Designing a minibinder against a Bdellovibrio DUF333 domain-containing protein

Target sequence: MMNLFFAAVVGFAFAANSPLKLRYFQNESYKQVVTEKVGQFRVDEKCAKSISCKSLQIAKGGPYKIHKTKASFIGNPAANYCWDVGAKNRVLKDEKNNQYDFCAFEDGSIIDAWSLYRAHYPQPKIK

Starting binder, 88 residues: MSPEEFIEKAIEVLKEMPELFAFMAINGLYLLGVKSKKEVKEIIKAAIEKGVLDEEKVDWKGVVKGETENQREYYKELAEAVLKAVEA

Predicted complex (target, then binder):
Amino acid sequence: MMNLFFAAVVGFAFAANSPLKLRYFQNESYKQVVTEKVGQFRVDEKCAKSISCKSLQIAKGGPYKIHKTKASFIGNPAANYCWDVGAKNRVLKDEKNNQYDFCAFEDGSIIDAWSLYRAHYPQPKIK
Amino acid sequence: MSPEEFIEKAIEVLKEMPELFAFMAINGLYLLGVKSKKEVKEIIKAAIEKGVLDEEKVDWKGVVKGETENQREYYKELAEAVLKAVEA
Repeated sequence: MMNLFFAAVVGFAFAANSPLKLRYFQNESYKQVVTEKVGQFRVDEKCAKSISCKSLQIAKGGPYKIHKTKASFIGNPAANYCWDVGAKNRVLKDEKNNQYDFCAFEDGSIIDAWSLYRAHYPQPKIK
Repeated sequence: MSPEEFIEKAIEVLKEMPELFAFMAINGLYLLGVKSKKEVKEIIKAAIEKGVLDEEKVDWKGVVKGETENQREYYKELAEAVLKAVEA
């Protein structure tokens, strides 16, 4: 017996983790993108629905080699990691002009660069 | 806890992390508001003295605040993990 009340509660909880509207500047105008969470990864909504986009394929894969000549541990390692996984770094902004680091793949999908980096290079467990 | 005691305990936690994560965690203490810029600089100096951080890789422009919201969020998460471990 499925309780409709349970389904509503579960649906509400998932909606609470949902969209963040962002924009980026390209070709003399701002392009809009809606992002959503899939597990620990924030991706564009098309990627979130299909789950077969390049961003999630890379996210679920193993860690990619970091090329130290371009990646400074003092700079922005997640943005640099976008290049190591075959993407480009793209800075997106919300309505308040807060900035977010994303990786953009050639299939048009994007992923939060910091969630990708932390998944592939997790901190050691602290006892 | 005294400032000296905090630094000693924090260094024991930080030495178990790769350098980059240790550096981000120390700066995260400033972003959380639990340590001043001066205090963070003292922790970085102690981490260098103890071999946790390579001085040549440290950016001495001051505390690295991070340029983006998701960068700062991760720094704060690492700092919270260090604080929890120091309390244990």

The target site combines aromatic side chains (Phe73, Trp114), a strand from Asn98 to Asp101, a helix bearing Arg118, and a tail including Gln123 and Ile126. Every structure and effect on binding here is computed, not measured. Below, residues belong to the binder unless marked as the target's, and each round starts from the best design so far.

Round 1. Glu69 lies along target residues Asn98 to Tyr100, and Ala81 grazes the target's tail. Is binding impaired by Glu69Asp and Ala81Lys?

Result: Not at all; predicted binding is greatly enhanced, and both changes are kept. Asp69 adds a hydrogen bond to the target's Gln99 backbone, and the longer Lys81 forms one with target Gln123. Either could explain the gain.

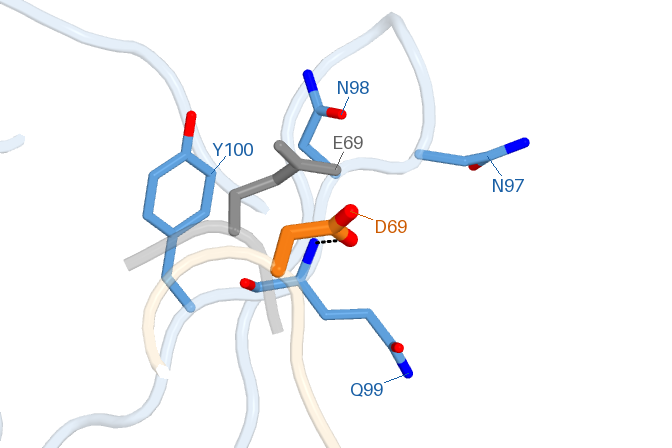
Glu69Asp, with the old side chain gray, the new one orange, and target residues Asn97 to Tyr100 blue. Each close-up shows one of several predicted models, with close polar atoms joined by dashes; the text follows the consensus of the predictions, so the two can differ.

Round 2. Phe23 rests on target Phe73, while Gln71 touches target Trp114 and hydrogen-bonds to target Gly75 and Asn76. Are Phe23Tyr and Gln71Glu expected to enhance or reduce affinity?

Result: They are expected to reduce it sharply and are dropped. Tyr23 keeps its contact, but Glu71 loses the bond to target Gly75 and sits near target Asp101, suggesting repulsion between the acids.

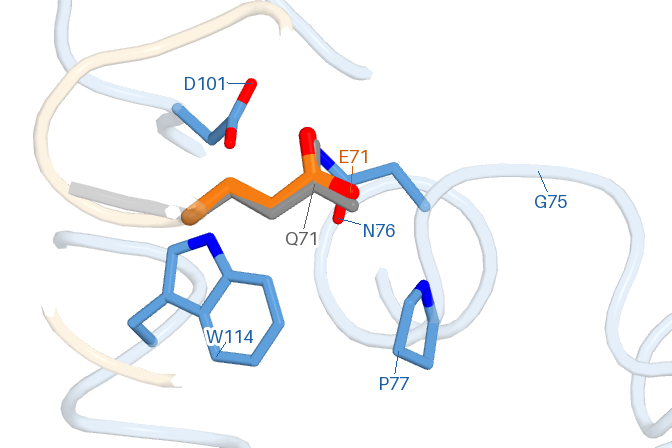
Gln71Glu beside target Gly75, Asn76, Asp101 and Trp114.

Round 3. Glu67 only brushes the target, whereas Tyr74 nestles against target Trp114, Tyr117, Arg118 and Gln123. Do Glu67Leu and Tyr74Arg improve binding?

Result: No, predicted binding declines steeply, and neither is kept. The binder cannot be placed reliably. Trading an aromatic ring for a positive charge beside target Arg118 may contribute.

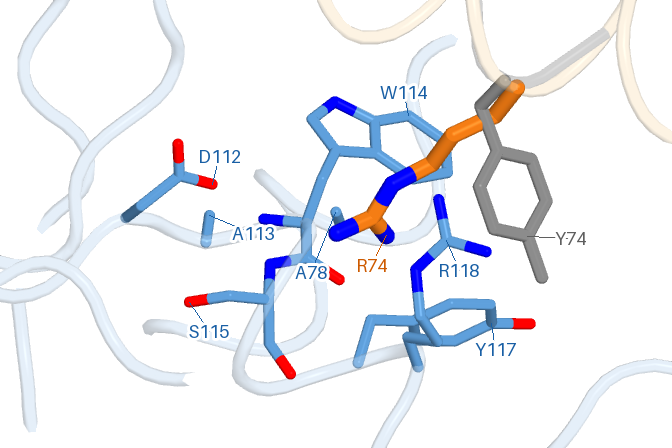
Tyr74Arg overlaid on the earlier pose, near target Trp114, Tyr117 and Arg118.

Round 4. Lys57 pairs backbones with target Phe73, and Thr68 hydrogen-bonds to target Asp101. How do Lys57Ser and Thr68Asp affect the bound state?

Result: The modelled bound state is strongly destabilised, so both are discarded. No dependable arrangement emerges, but Asp68 would plausibly confront the target's acid with a like charge where a hydroxyl had been.

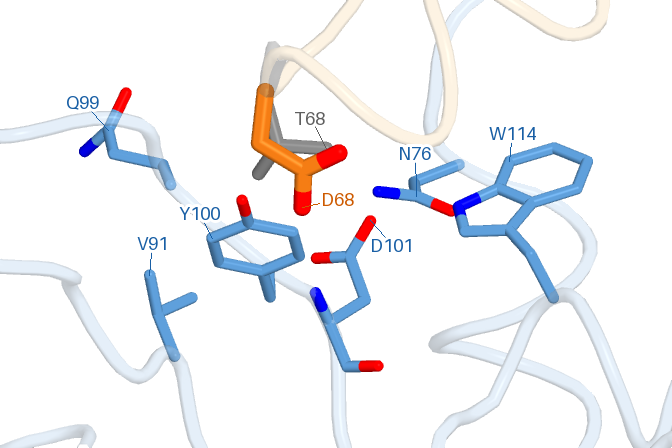
Thr68Asp overlaid on the earlier pose, near target Gln99 and Asp101.

Round 5. Phe21 lies against the target's tail and Gln71 against target Trp114, while Glu56 and Gly62 make only glancing contact. Do Phe21Gln, Glu56Asp, Gly62Asn and Gln71Glu make the association less stable?

Result: Yes, it is predicted to be far less stable, and all are rejected. The binder's position is uncertain; lost aromatic packing and an acid near target Asp101 are possible causes.

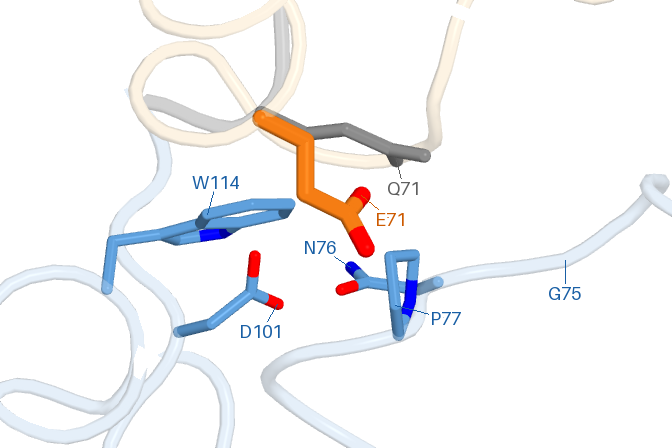
Gln71Glu overlaid on the earlier pose, near target Asn76, Asp101 and Trp114.

Round 6. Leu53 touches target Phe73, and Glu77 forms a salt bridge with target Arg118 and a hydrogen bond with target Gln123. Is binding impaired by Leu53Phe and Glu77Tyr?

Result: Yes, predicted binding is badly impaired, and neither stays. The geometry is unresolved, though neutral tyrosine cannot sustain a salt bridge, which may matter.

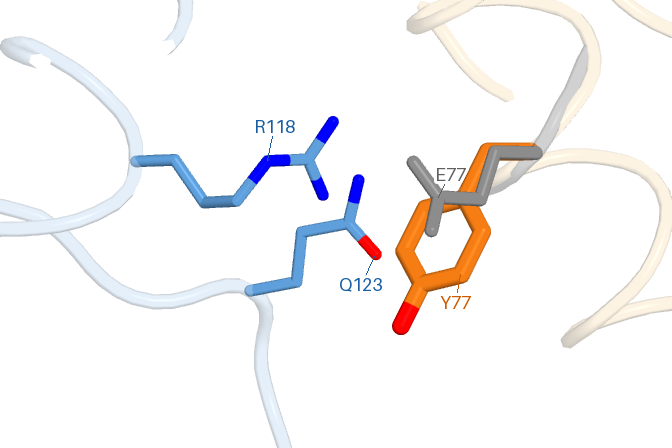
Glu77Tyr overlaid on the earlier pose, near target Arg118 and Gln123.

Round 7. Phe23 meets target Phe73 and Asp69 the target's strand, while Asn27 and Glu49 have no lasting contact. Should Phe23Tyr, Asn27Gln, Glu49Lys and Asp69Gln raise or lower affinity?

Result: They are expected to raise it, and all four are carried forward. Of these, only Gln69 steadily touches the target, now reaching its Tyr100, while neighbouring Asn70 regains a hydrogen bond to target Asp112. A longer, neutral side chain may suit this acidic region, though no change is tested alone.

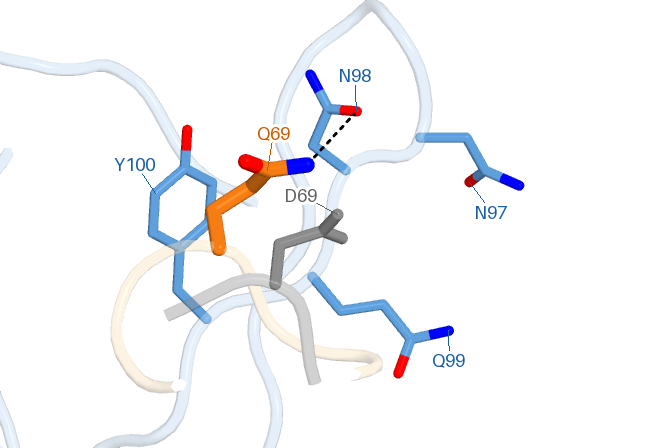
Asp69Gln beside target Asn98, Gln99 and Tyr100.

Round 8. Leu20 sits against target Phe73 and Pro77, and Phe21 against target Pro122 to Pro124. Does the version with Leu20Met and Phe21Ser bind better than the best design so far?

Result: No, computed binding falls markedly, and the pair is set aside. There is no trustworthy placement; serine is probably too small and polar to replace a ring against prolines.

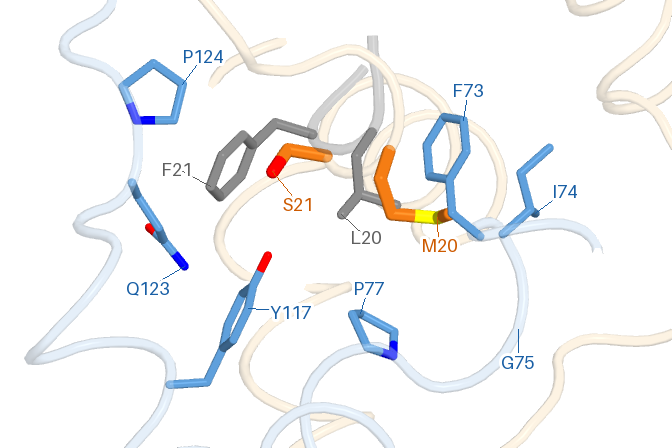
Leu20Met and Phe21Ser overlaid on the earlier pose, near target Phe73, Pro77 and Pro124.

Round 9. Lys57 touches target Phe73, Val58 has no regular partner, and Tyr74 and Tyr75 both meet target Trp114. What do Lys57Arg, Val58Ile, Tyr74Met and Tyr75Ile do to the bound state?

Result: It is predicted to be heavily destabilised, and none is retained. New contacts cannot be read reliably, but removing both rings from the target's tryptophan seems costly.

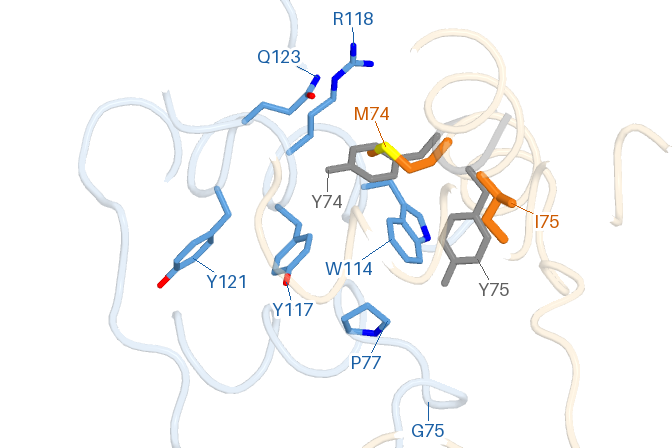
Tyr74Met and Tyr75Ile near target Trp114, Tyr117 and Arg118.

Round 10. Leu20, Gln69 and Tyr75 engage the target's Phe73, strand and Trp114 respectively, while Lys65 skims target Ile74. Do Leu20Gln, Lys65Leu, Gln69Asp and Tyr75Arg loosen the association?

Result: Yes, the modelled association is much less stable, and the changes are dropped. The binder finds no clear position, perhaps because polar groups at 20 and 75 suit hydrophobic surfaces poorly.

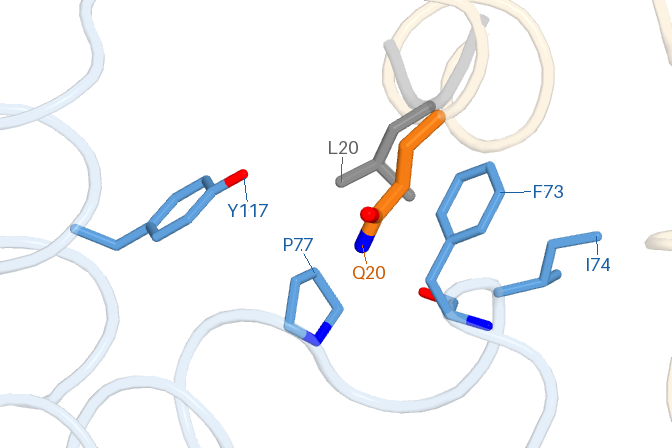
Leu20Gln overlaid on the earlier pose, near target Phe73 and Pro77.

Round 11. Glu19 leans on target Phe73, and Gln71 on target Trp114. Do Glu19Ile and Gln71Glu impair binding?

Result: Yes, predicted binding is impaired, and neither is kept. Both contacts survive, but Phe21 slips off target Gln123, and Glu71 again approaches target Asp101, strengthening the case for repulsion.

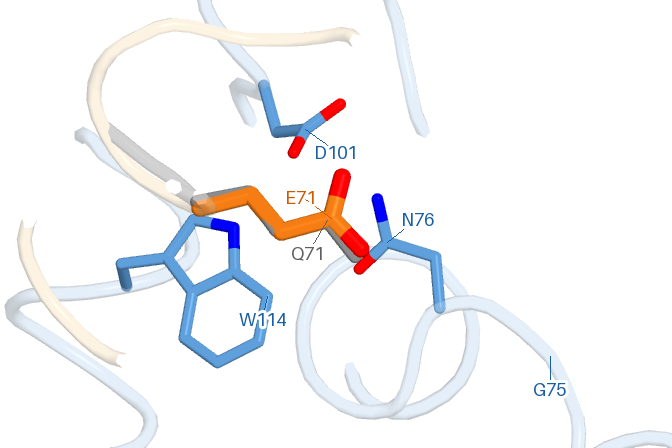
Gln71Glu beside target Asp101 and Trp114.

Round 12. Tyr23 has no consistent contact, and Glu77 pairs with target Arg118. Are Tyr23Phe and Glu77His expected to enhance or reduce affinity?

Result: A large reduction is expected, so both are discarded. The complex is poorly defined. Since earlier designs accommodate Phe23, losing the salt bridge is the likelier cause.

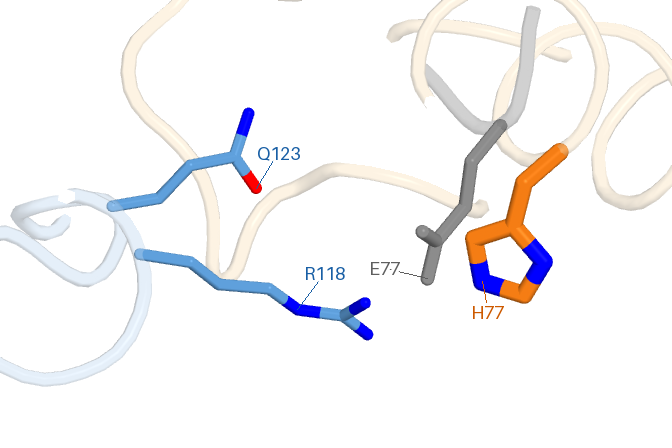
Glu77His near target Arg118 and Gln123.

Round 13. Lys37 and Lys49 lack steady contacts, Gln69 lines the target's strand, and Lys81 hydrogen-bonds to target Gln123. Do Lys37Glu, Lys49Glu, Gln69Glu and Lys81Ala improve binding?

Result: No, computed binding declines greatly, and none stays. Glu69 keeps the strand contacts, but Ala81 loses the hydrogen bond, and Met17 and Tyr74 lose some packing. These losses, or the added negative charge, may be responsible.

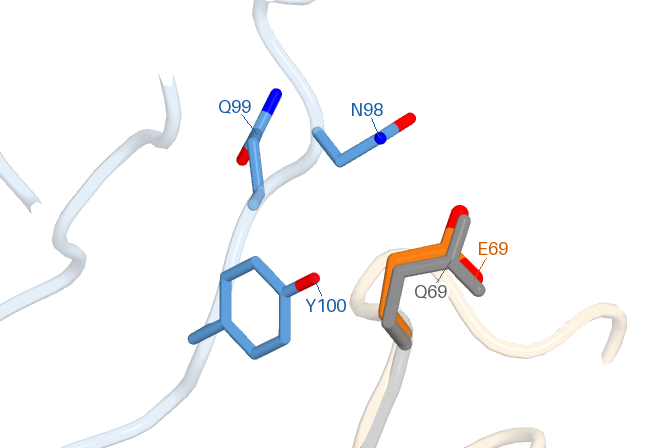
Gln69Glu beside target Asn98, Gln99 and Tyr100.

Round 14. Lys57 rests on target Phe73, and Glu67 just reaches target Gln99. How do Lys57Arg and Glu67Thr affect the bound state?

Result: The modelled bound state is destabilised, and both are rejected. Arg57 adds contact with target Ile74 but nears target Lys68, which may repel it. Thr67 makes no lasting contact, and packing along the target's strand thins.

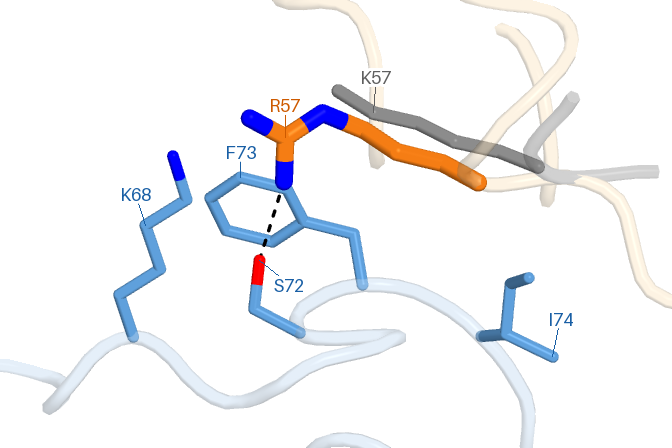
Lys57Arg beside target Lys68, Phe73 and Ile74.

Round 15. Val13 touches target Ile126, Val82 and Ala85 graze it, and Lys81 bonds to target Gln123. Do Val13Thr, Lys81Arg, Val82Ile and Ala85Val make the association less stable?

Result: Yes, predicted stability drops sharply, and none is adopted. Arg81 lies against the target's tail without the hydrogen bond, and Thr13 brings a polar side chain to target Ile126. Either might hurt.

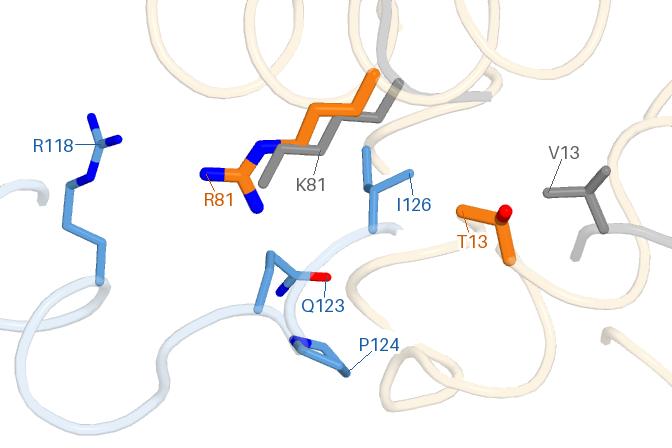
Lys81Arg and Val13Thr near target Gln123, Pro124 and Ile126.

Round 16. Met17, Lys57 and Gln69 contact the target's tail, Phe73 and strand respectively, while Asn70 hydrogen-bonds to target Asp112 and the target's Asp101 backbone. Is binding impaired by Met17Phe, Lys57Asp, Gln69Asp and Asn70Gly?

Result: Yes, predicted binding is severely impaired, and all are dropped. No reliable complex appears. Glycine lacks asparagine's bonding side chain and may loosen the helix, though the other changes could share the blame.

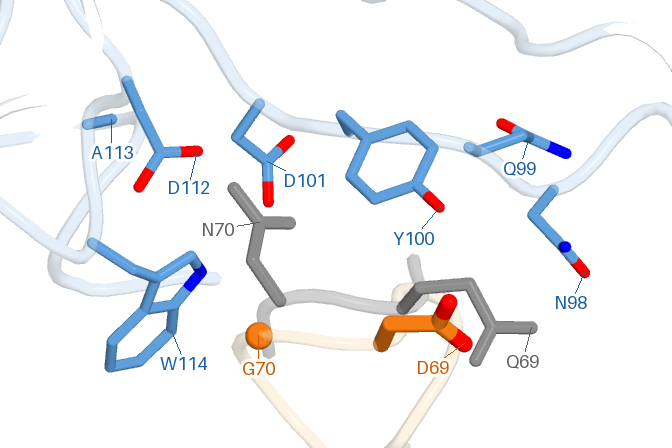
Asn70Gly and Gln69Asp overlaid on the earlier pose, near target Tyr100, Asp101 and Asp112.

The best design overall comes from round 7 and is predicted to bind far better than the start. It carries Phe23Tyr, Asn27Gln, Glu49Lys, Glu69Gln and Ala81Lys.

Final sequence: MSPEEFIEKAIEVLKEMPELFAYMAIQGLYLLGVKSKKEVKEIIKAAIKKGVLDEEKVDWKGVVKGETQNQREYYKELAEKVLKAVEA

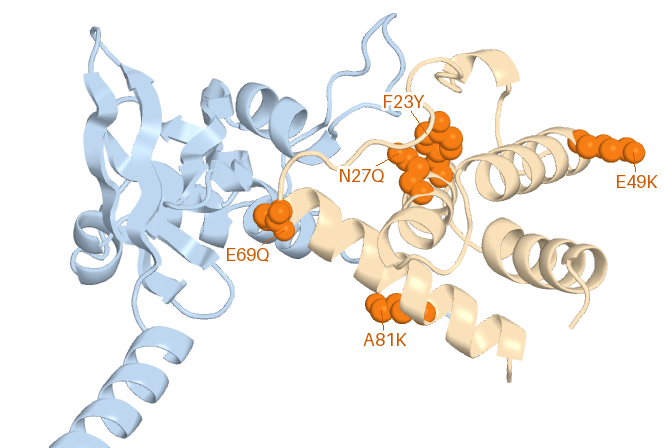
The final complex, with the target pale blue, the binder pale orange, and side chains that differ from the start as orange spheres.

Because changes always come in groups, each position's needs are inferred. The predictions favor hydrophobic packing: Leu20 on target Phe73 and Pro77, Val13, Met17 and Phe21 along the target's tail, and Tyr74 and Tyr75 against target Trp114. They also favor neutral polar residues at 68 to 71 around the target's strand, an acid at 77 for target Arg118, and lysine at 81 for target Gln123. They disfavor acids at 68 or 71 near target Asp101, arginine at 57 near target Lys68, and removing Asn70's side chain or the aromatic rings at 21, 74 and 75.